# Swapping residues in an antibody Fv against Pcc1

The target is transcription factor Pcc1 from Aeropyrum.

Target sequence: MSYRARLRLCLGTDSEAIYRSLEAEARQRGPSKGVVKLGMDDGCVVLHIRARDLAGLRAITNSFLLLIHASLAAISGSATRGEERGLKDKSPH

Starting Fv, numbered sequentially along each chain: VH: QVQLVQSGAEVKKPGASVKVSCKASGYDITDSYIHWVRQAPGQGLEYMGWIFPYDGFTNYAQKFQGRVTMTRDTSISTVYMEVRRLRSDDTAVYYCATSRNYKAVWGQGTLVTVSS VL: DIVMTQSPSSLSASVGDRVTITCRASQNVFKVLHWYQHEPGKAPKLLIYAASNLAGGVTSRFSGSGSGTDFTLTISTLQPEDFATYYCLQVLSSLRTFGGGTKVDIK

A model of the two together, with the target as the first chain:
Amino acid sequence: MSYRARLRLCLGTDSEAIYRSLEAEARQRGPSKGVVKLGMDDGCVVLHIRARDLAGLRAITNSFLLLIHASLAAISGSATRGEERGLKDKSPH
Amino acid sequence: QVQLVQSGAEVKKPGASVKVSCKASGYDITDSYIHWVRQAPGQGLEYMGWIFPYDGFTNYAQKFQGRVTMTRDTSISTVYMEVRRLRSDDTAVYYCATSRNYKAVWGQGTLVTVSS
Amino acid sequence: DIVMTQSPSSLSASVGDRVTITCRASQNVFKVLHWYQHEPGKAPKLLIYAASNLAGGVTSRFSGSGSGTDFTLTISTLQPEDFATYYCLQVLSSLRTFGGGTKVDIK
């Protein structure tokens, strides 16, 4: 018996970079941790996750969501870090 | 080079079924959805549904629920779309399409004519 | 289902005119919307992806704008080869939906 999840993430032009990051992570996973199949659907990244139990499904899903979050933050952070420092310097208090 | 090649035109009677094939080349069909779209004469483009060939999972637009079945044979990089209980208003050109990263690829279309 | 309402359903225009076609989504689709050109006897051709990005090999006379629920396709200087029907397509939902189409007649 297996537990399944399907996630669709429409990240616009960032989707290819995110797909490549997730693809690298999916290759590194051993079979005992469950199966992740990635797909692209016209600028949306799709994750098909299968695990033996619910705890495994949650762990795999959370790991990929954290990677997605970190990857998006890195893309945004490199574009805005200078501006954020300037805004913090101007904050009262 | 990604390419989708569909089976040839068909003529059917009302009540029959039709099965259109779509053979992919130039990419791994398990990496992307394949979508089906039709256009009846004088009408707009109508979305029918999709199949994810990796596991054969499908989703059909409400109008086609119960009459349409999509299947795949990944060993020959092919998906199929079947319409059952054909009616004259099922006369249309049927297209398969895929788009991995904003590079849409369409099959050449398959004319299905339903006439009594 | 996300309903796409396209306007106008048809129009006639002269070569050189600026043509504007609109599309409204029944709910927020962000920028996950494409524009297609369709000529009889040919497969649909992608013009604009993700609301505003020109597809490869497409003339810069075409442009797209909008986000959320309201989108616009513009042909800056209409040419004879632009005779076709134009469709918006939302791809946010895996069950994609087309607009009703806009037929552009030259002359």
């Amino acid at each position: 018996m297996s537990y399944r999840a399907r996630l669709r993430l429409c990240l616009g032009t960032d989707s290819e970079a995110i797909y490549r990051s997730l693809e690298a992570e999916a290759r590194q996973r051993g079979p005992s941790k469950g199966v992740v199949k990635l797909g692209m659907d016209d600028g949306c990244v799709v994750l098909h996750i299968r695990a033996r139990d619910l705890a495994g499904l949650r762990a795999i899903t959370n790991s990929f969501l954290l990677l997605i979050h970190a990857s998006l933050a890195a893309i945004s952070g490199s574009a805005t870090r200078g501006e954020e420092r300037g805004l913090k310097d101007k904050s009262p208090h | 080079q990604v390419q989708l090649v569909q089976s040839g035109a068909e003529v059917k009677k009302p009540g029959a079924s039709v099965k259109v094939s779509c053979k992919a080349s130039g990419y791994d069909i398990t990496d992307s959805y394949i979508h089906w779209v039709r256009q009846a004469p004088g009408q707009g483009l109508e979305y029918m549904g999709w199949i994810f060939p990796y596991d054969g999972f499908t989703n059909y637009a409400q109008k086609f629920q119960g009459r349409v079945t999509m299947t795949r044979d990944t060993s020959i990089s092919t998906v199929y779309m079947e319409v059952r209980r054909l009616r004259s208003d099922d006369t249309a050109v049927y297209y398969c399409a895929t788009s991995r990263n904003y590079k849409a690829v369409w099959g050449q279309g398959t004319l299905v004519t339903v006439s009594s | 289902d996300i309903v796409m309402t396209q306007s106008p359903s048809s129009l006639s225009a002269s070569v050189g005119d600026r043509v504007t076609i609109t599309c409204r989504a029944s709910q927020n689709v962000f920028k996950v919307l494409h524009w297609y050109q369709h000529e009889p006897g040919k497969a649909p051709k992608l013009l604009i992806y993700a609301a505003s990005n020109l597809a490869g090999g497409v003339t810069s006379r075409f442009s797209g704008s909008g986000s959320g629920t309201d989108f616009t396709l513009t042909i800056s200087t209409l040419q004879p080869e632009d005779f076709a029907t134009y469709y918006c397509l939302q791809v946010l939902s895996s069950l994609r939906t087309f607009g009703g189409g806009t037929k552009v007649d030259i002359k």

All structures here are modeled, and the effects on binding are estimates that no experiment has tested.

## 1. Heavy Y33F

Heavy Y33, in CDR-H1, rests against target D41, V46 and H48, and this swap removes its hydroxyl. The mutant comes out behind the starting design in the prediction. Phenylalanine keeps target D41 and V46 but loses H48, suggesting that the hydroxyl helps engage the histidine.

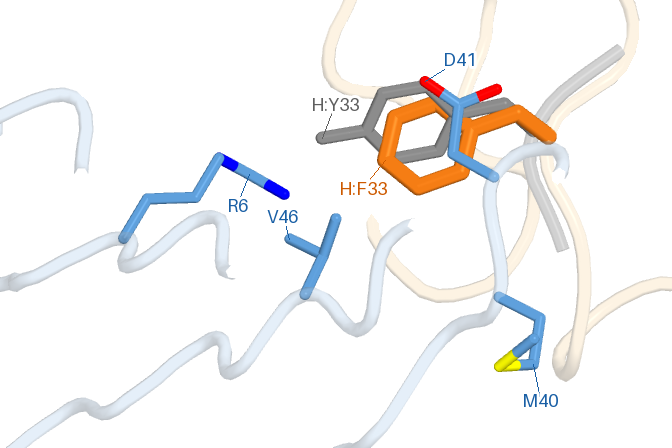
Heavy Y33F overlaid near target D41 and V46, with the old side chain gray, the new orange and target residues blue. The close-ups each come from a single predicted structure, whose polar contacts are dashed; a bond that most other predictions lack is treated as absent in the text.

## 2. Heavy S99G

In CDR-H3, heavy S99 holds target D42 through both backbone and side chain. With glycine there, the prediction is about level. Only the backbone hydrogen bond survives, so the serine side chain seems dispensable.

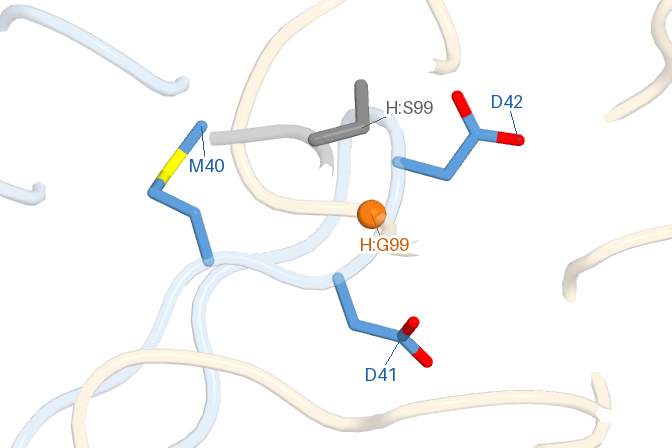
Heavy S99G beside target M40, D41 and D42.

## 3. Heavy Y102P

Heavy Y102, also in CDR-H3, covers target G12, D42 and G43 and hydrogen-bonds to the G12 backbone. Proline makes little predicted difference. It only grazes target D42, and neighboring heavy S99 and N101 lose contacts too, which leaves the tolerance unexplained.

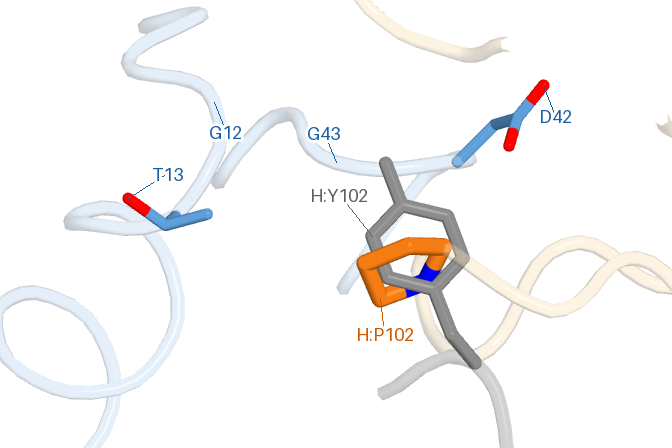
Heavy Y102P near target G12, D42 and G43.

## 4. Heavy D55W

Tryptophan replaces heavy D55, the CDR-H2 salt-bridge partner of target R6. The mutant roughly ties with the incumbent in the prediction. The indole spreads over target V35, K37, H48 and R50, perhaps offsetting the lost bridge and the polar links that heavy T30 and D31 no longer make to target K37.

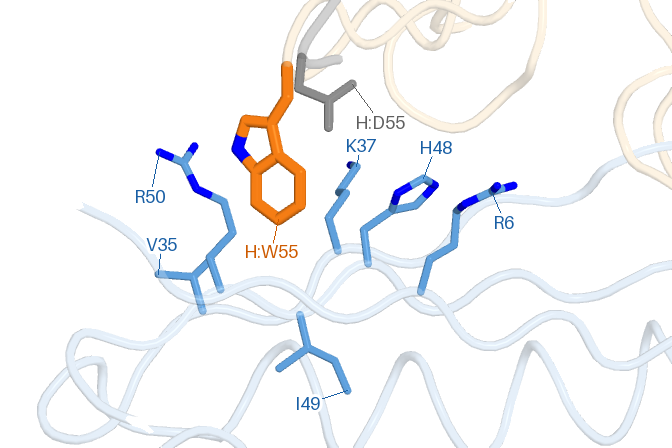
Heavy D55W among target R6, V35, K37, H48 and R50.

## 5. Heavy F57Y

Heavy F57 in CDR-H2 lies against target R6 and now acquires a hydroxyl. This mutant comes out ahead in the prediction and becomes the incumbent. The ring stays on target R6, while heavy T30 loses its hydrogen bond to target K37. A polar ring tip may suit the arginine, but the contacts show no clear cause.

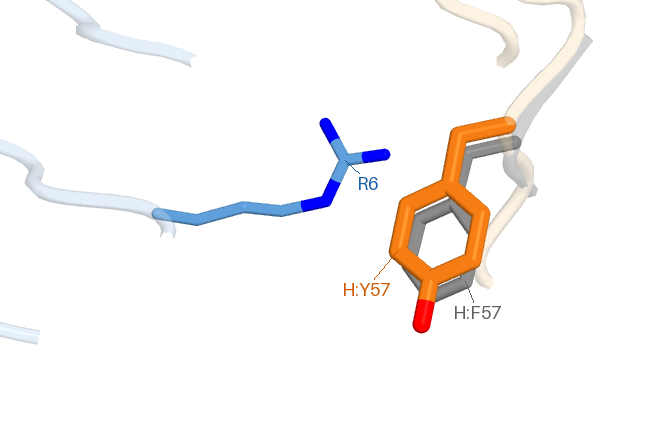
Heavy F57Y against target R6.

## 6. Heavy Y57E

The new heavy Y57, resting on target R6, is exchanged for glutamate. The prediction hardly moves, so tyrosine stays. Glutamate forms a salt bridge with that arginine, and light S94 slips off target R8. Charge pairing apparently does about as well here as ring packing.

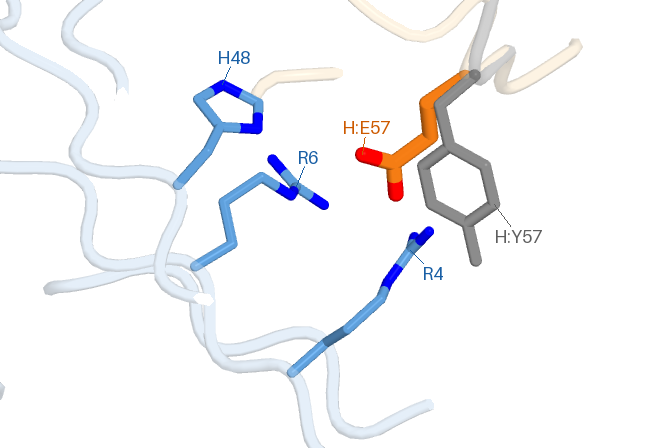
Heavy Y57E overlaid near target R4, R6 and H48.

## 7. Heavy T30S

Serine trims a methyl from heavy T30, a CDR-H1 residue that now only brushes target K37. In the prediction, the swap comes out behind. Serine makes the same glancing contact. Light S94 leaves target R8, but that carries no evident cost in the previous mutant, so the cause is unclear.

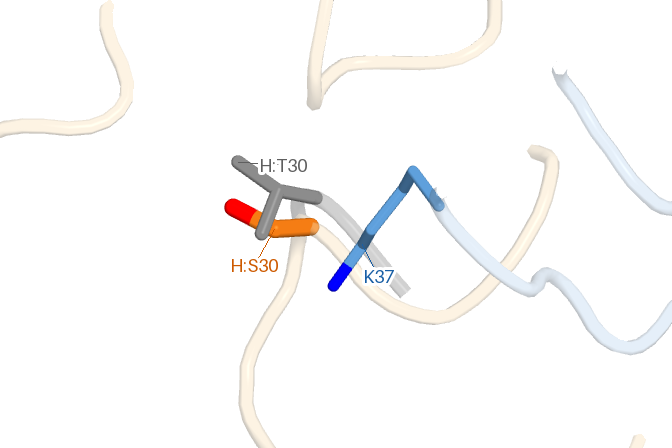
Heavy T30S beside target K37.

## 8. Heavy R100W

Heavy R100 in CDR-H3 lies across target Y19 and M40. Swapping it for tryptophan comes out ahead in the prediction, and the change is carried forward. The indole covers the same pair, and hydrogen bonds form from heavy S32 to the target M40 backbone and from heavy N101 to target E16. An aromatic face probably suits this largely nonpolar patch better than a charge.

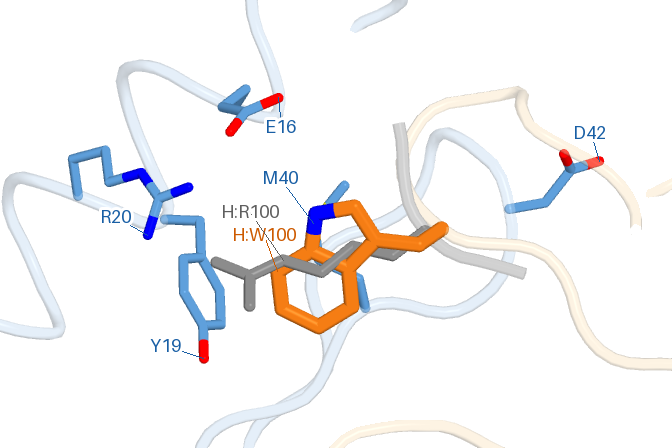
Heavy R100W near target E16, Y19 and M40.

## 9. Heavy Y102F

This swap takes the hydroxyl off heavy Y102, which sits over target G12, D42 and G43. The mutant falls behind the incumbent in the prediction. Phenylalanine touches the same residues, so the contacts offer no explanation, and the earlier tolerance of proline argues against a strict need for the hydroxyl.

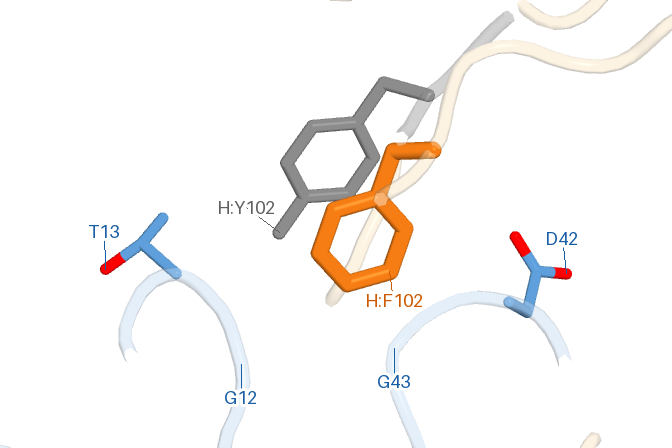
Heavy Y102F near target G12, D42 and G43.

## 10. Heavy Y54E

Heavy Y54 in CDR-H2 leans on target K37. Glutamate in its place comes out far behind in the prediction. It keeps that contact and adds a salt bridge to target R50, yet heavy W50, D55 and Y57 all let go of target H48. The new charge pair may draw the loop away from the histidine.

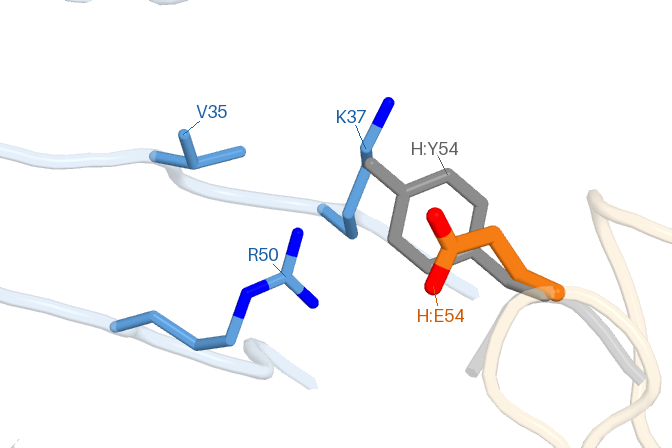
Heavy Y54E among target V35, K37 and R50.

## 11. Light S94K

Light S94, tucked against target R8 in CDR-L3, becomes lysine. The prediction puts this mutant far behind. Lysine finds no stable partner, and heavy W50, D55 and Y57 again lose target H48. A long cation probably fits poorly beside the arginine and may shift the whole Fv.

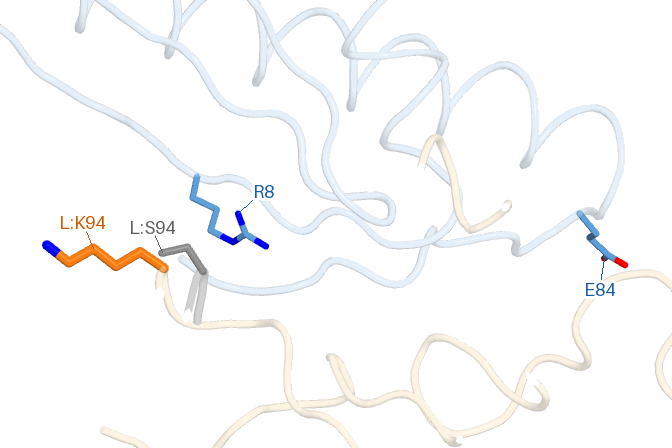
Light S94K near target R8 and E84.

## 12. Light S94Y

Tyrosine is tried next for light S94, at the same contact with target R8. It too comes out far behind in the prediction. It touches target R8 and hydrogen-bonds to the target R6 backbone, and heavy D55 gains a salt bridge to R6, but the same target H48 contacts vanish. Since both a charged and a neutral replacement suffer, bulk is the likelier shared problem.

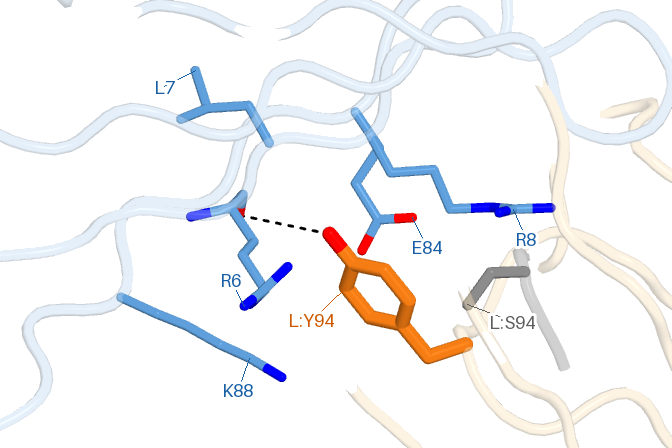
Light S94Y near target R6, L7 and R8.

## 13. Heavy D31F

Heavy D31 in CDR-H1 makes a salt bridge with target K37 and a backbone hydrogen bond with target M40. Phenylalanine draws about level in the prediction and is not kept. It preserves the backbone bond and lays its ring on target K37, which the heavy T30 backbone now also engages, while contacts to target E16 and D42 thin out. The salt bridge looks replaceable.

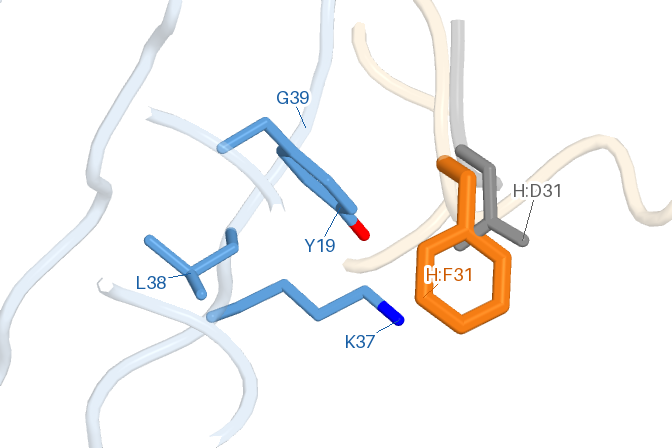
Heavy D31F near target Y19, K37 and G39.

## 14. Heavy W100V

Valine replaces the heavy W100 indole that covers target Y19 and M40. The mutant comes out behind by a wide margin in the prediction. Valine makes no lasting contact, and heavy W50, D55 and Y57 release target H48. New hydrogen bonds elsewhere to the target D42 and G43 backbones do not compensate. The side chain is probably too short to reach the patch.

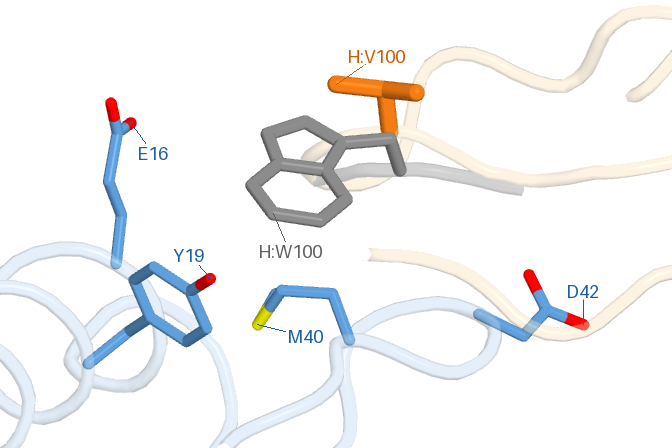
Heavy W100V near target Y19 and M40.

## 15. Heavy Y54Q

Heavy Y54, still against target K37, is swapped for glutamine. The mutant comes out ahead in the prediction and takes over as incumbent. Glutamine stays on target K37 and hydrogen-bonds to the target L38 backbone. Heavy F52 picks up target G39, although the heavy D31 salt bridge and heavy S32 hydrogen bond go. Unlike glutamate, the amide can donate to a backbone carbonyl, which may explain their opposite outcomes.

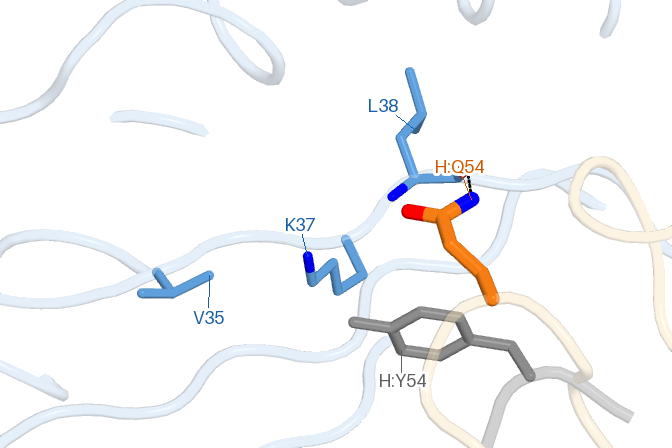
Heavy Y54Q beside target V35, K37 and L38.

## 16. Heavy W100F

Heavy W100, on target Y19 and M40, shrinks to phenylalanine. The two finish about even in the prediction, and tryptophan remains. The smaller ring still covers both residues and touches target E16, with a backbone hydrogen bond to target G43. Either aromatic seems to have enough reach.

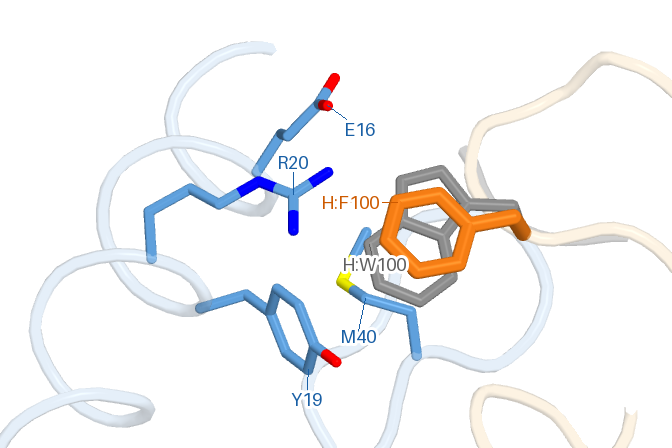
Heavy W100F near target E16, Y19 and M40.

## 17. Light V32D

Light V32 in CDR-L1 touches target C10. With aspartate, the design lands far behind in the prediction. The carboxylate abandons the cysteine for a salt bridge with target R8. Heavy Y57 loses its packing on target R6, heavy N101 loses target E16 and M40, and heavy D31 meets target Y19 but nears the like charge of target E23. Trading a nonpolar contact for a charge pair appears to disturb the whole interface.

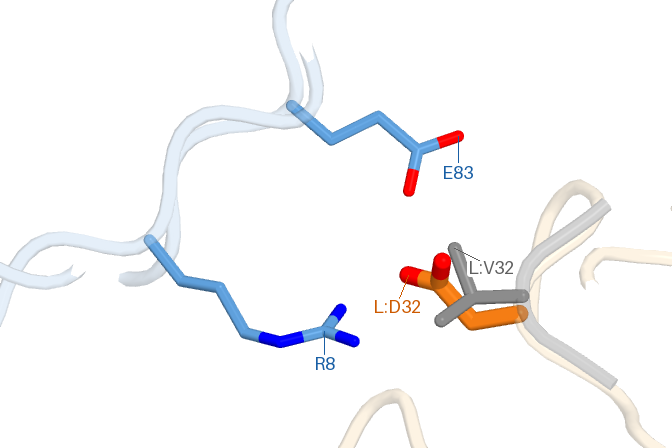
Light V32D overlaid near target R8 and E83.

## 18. Heavy Y102R

Arginine replaces heavy Y102, which now rests on target D42 and G43. This mutant comes out behind in the prediction. Arginine settles on nothing, and heavy N101 loses target M40. Lost packing may contribute, though proline shed contacts here without penalty in the starting design.

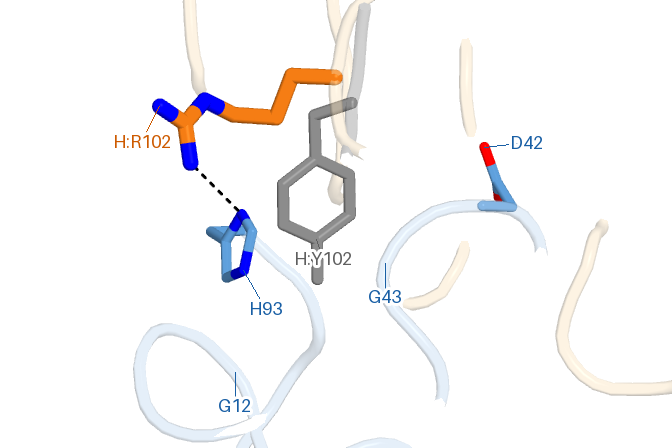
Heavy Y102R near target G12, D42 and G43.

## The final design and what Pcc1 asks of a binder

The best design carries heavy Y54Q, F57Y and R100W. It comes out far ahead of the start in the prediction, with a confidently modeled interface.

Final sequence: VH: QVQLVQSGAEVKKPGASVKVSCKASGYDITDSYIHWVRQAPGQGLEYMGWIFPQDGYTNYAQKFQGRVTMTRDTSISTVYMEVRRLRSDDTAVYYCATSWNYKAVWGQGTLVTVSS VL: DIVMTQSPSSLSASVGDRVTITCRASQNVFKVLHWYQHEPGKAPKLLIYAASNLAGGVTSRFSGSGSGTDFTLTISTLQPEDFATYYCLQVLSSLRTFGGGTKVDIK

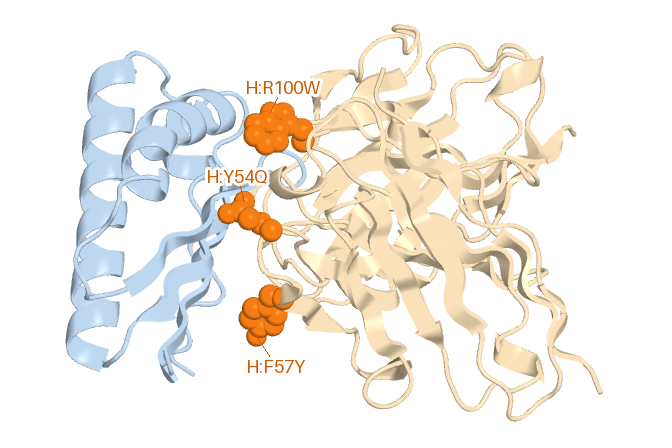
The final complex, with the target pale blue, the binder pale orange and heavy Q54, Y57 and W100 as orange spheres.

The predictions favor tryptophan or phenylalanine at heavy 100 over target Y19 and M40, a neutral amide at heavy 54 beside target K37 and L38, and tyrosines at heavy 33 and 57 around target H48 and R6, although glutamate also serves at heavy 57. Heavy H35, the heavy S99 backbone, light H34 and light R96 hold target D41 and D42, while the light V91 and L92 backbones hold target R8. No swap directly tests these anchors.

The models also prefer a small residue at light 94, valine over aspartate at light 32 and, for unclear reasons, threonine over serine at heavy 30 and tyrosine over phenylalanine or arginine at heavy 102. They disfavor a short side chain at heavy 100 and swaps that loosen CDR-H2 from target H48, a loss shared by most of the large setbacks. A new salt bridge is not enough by itself, since no mutant that adds one comes out ahead in the prediction.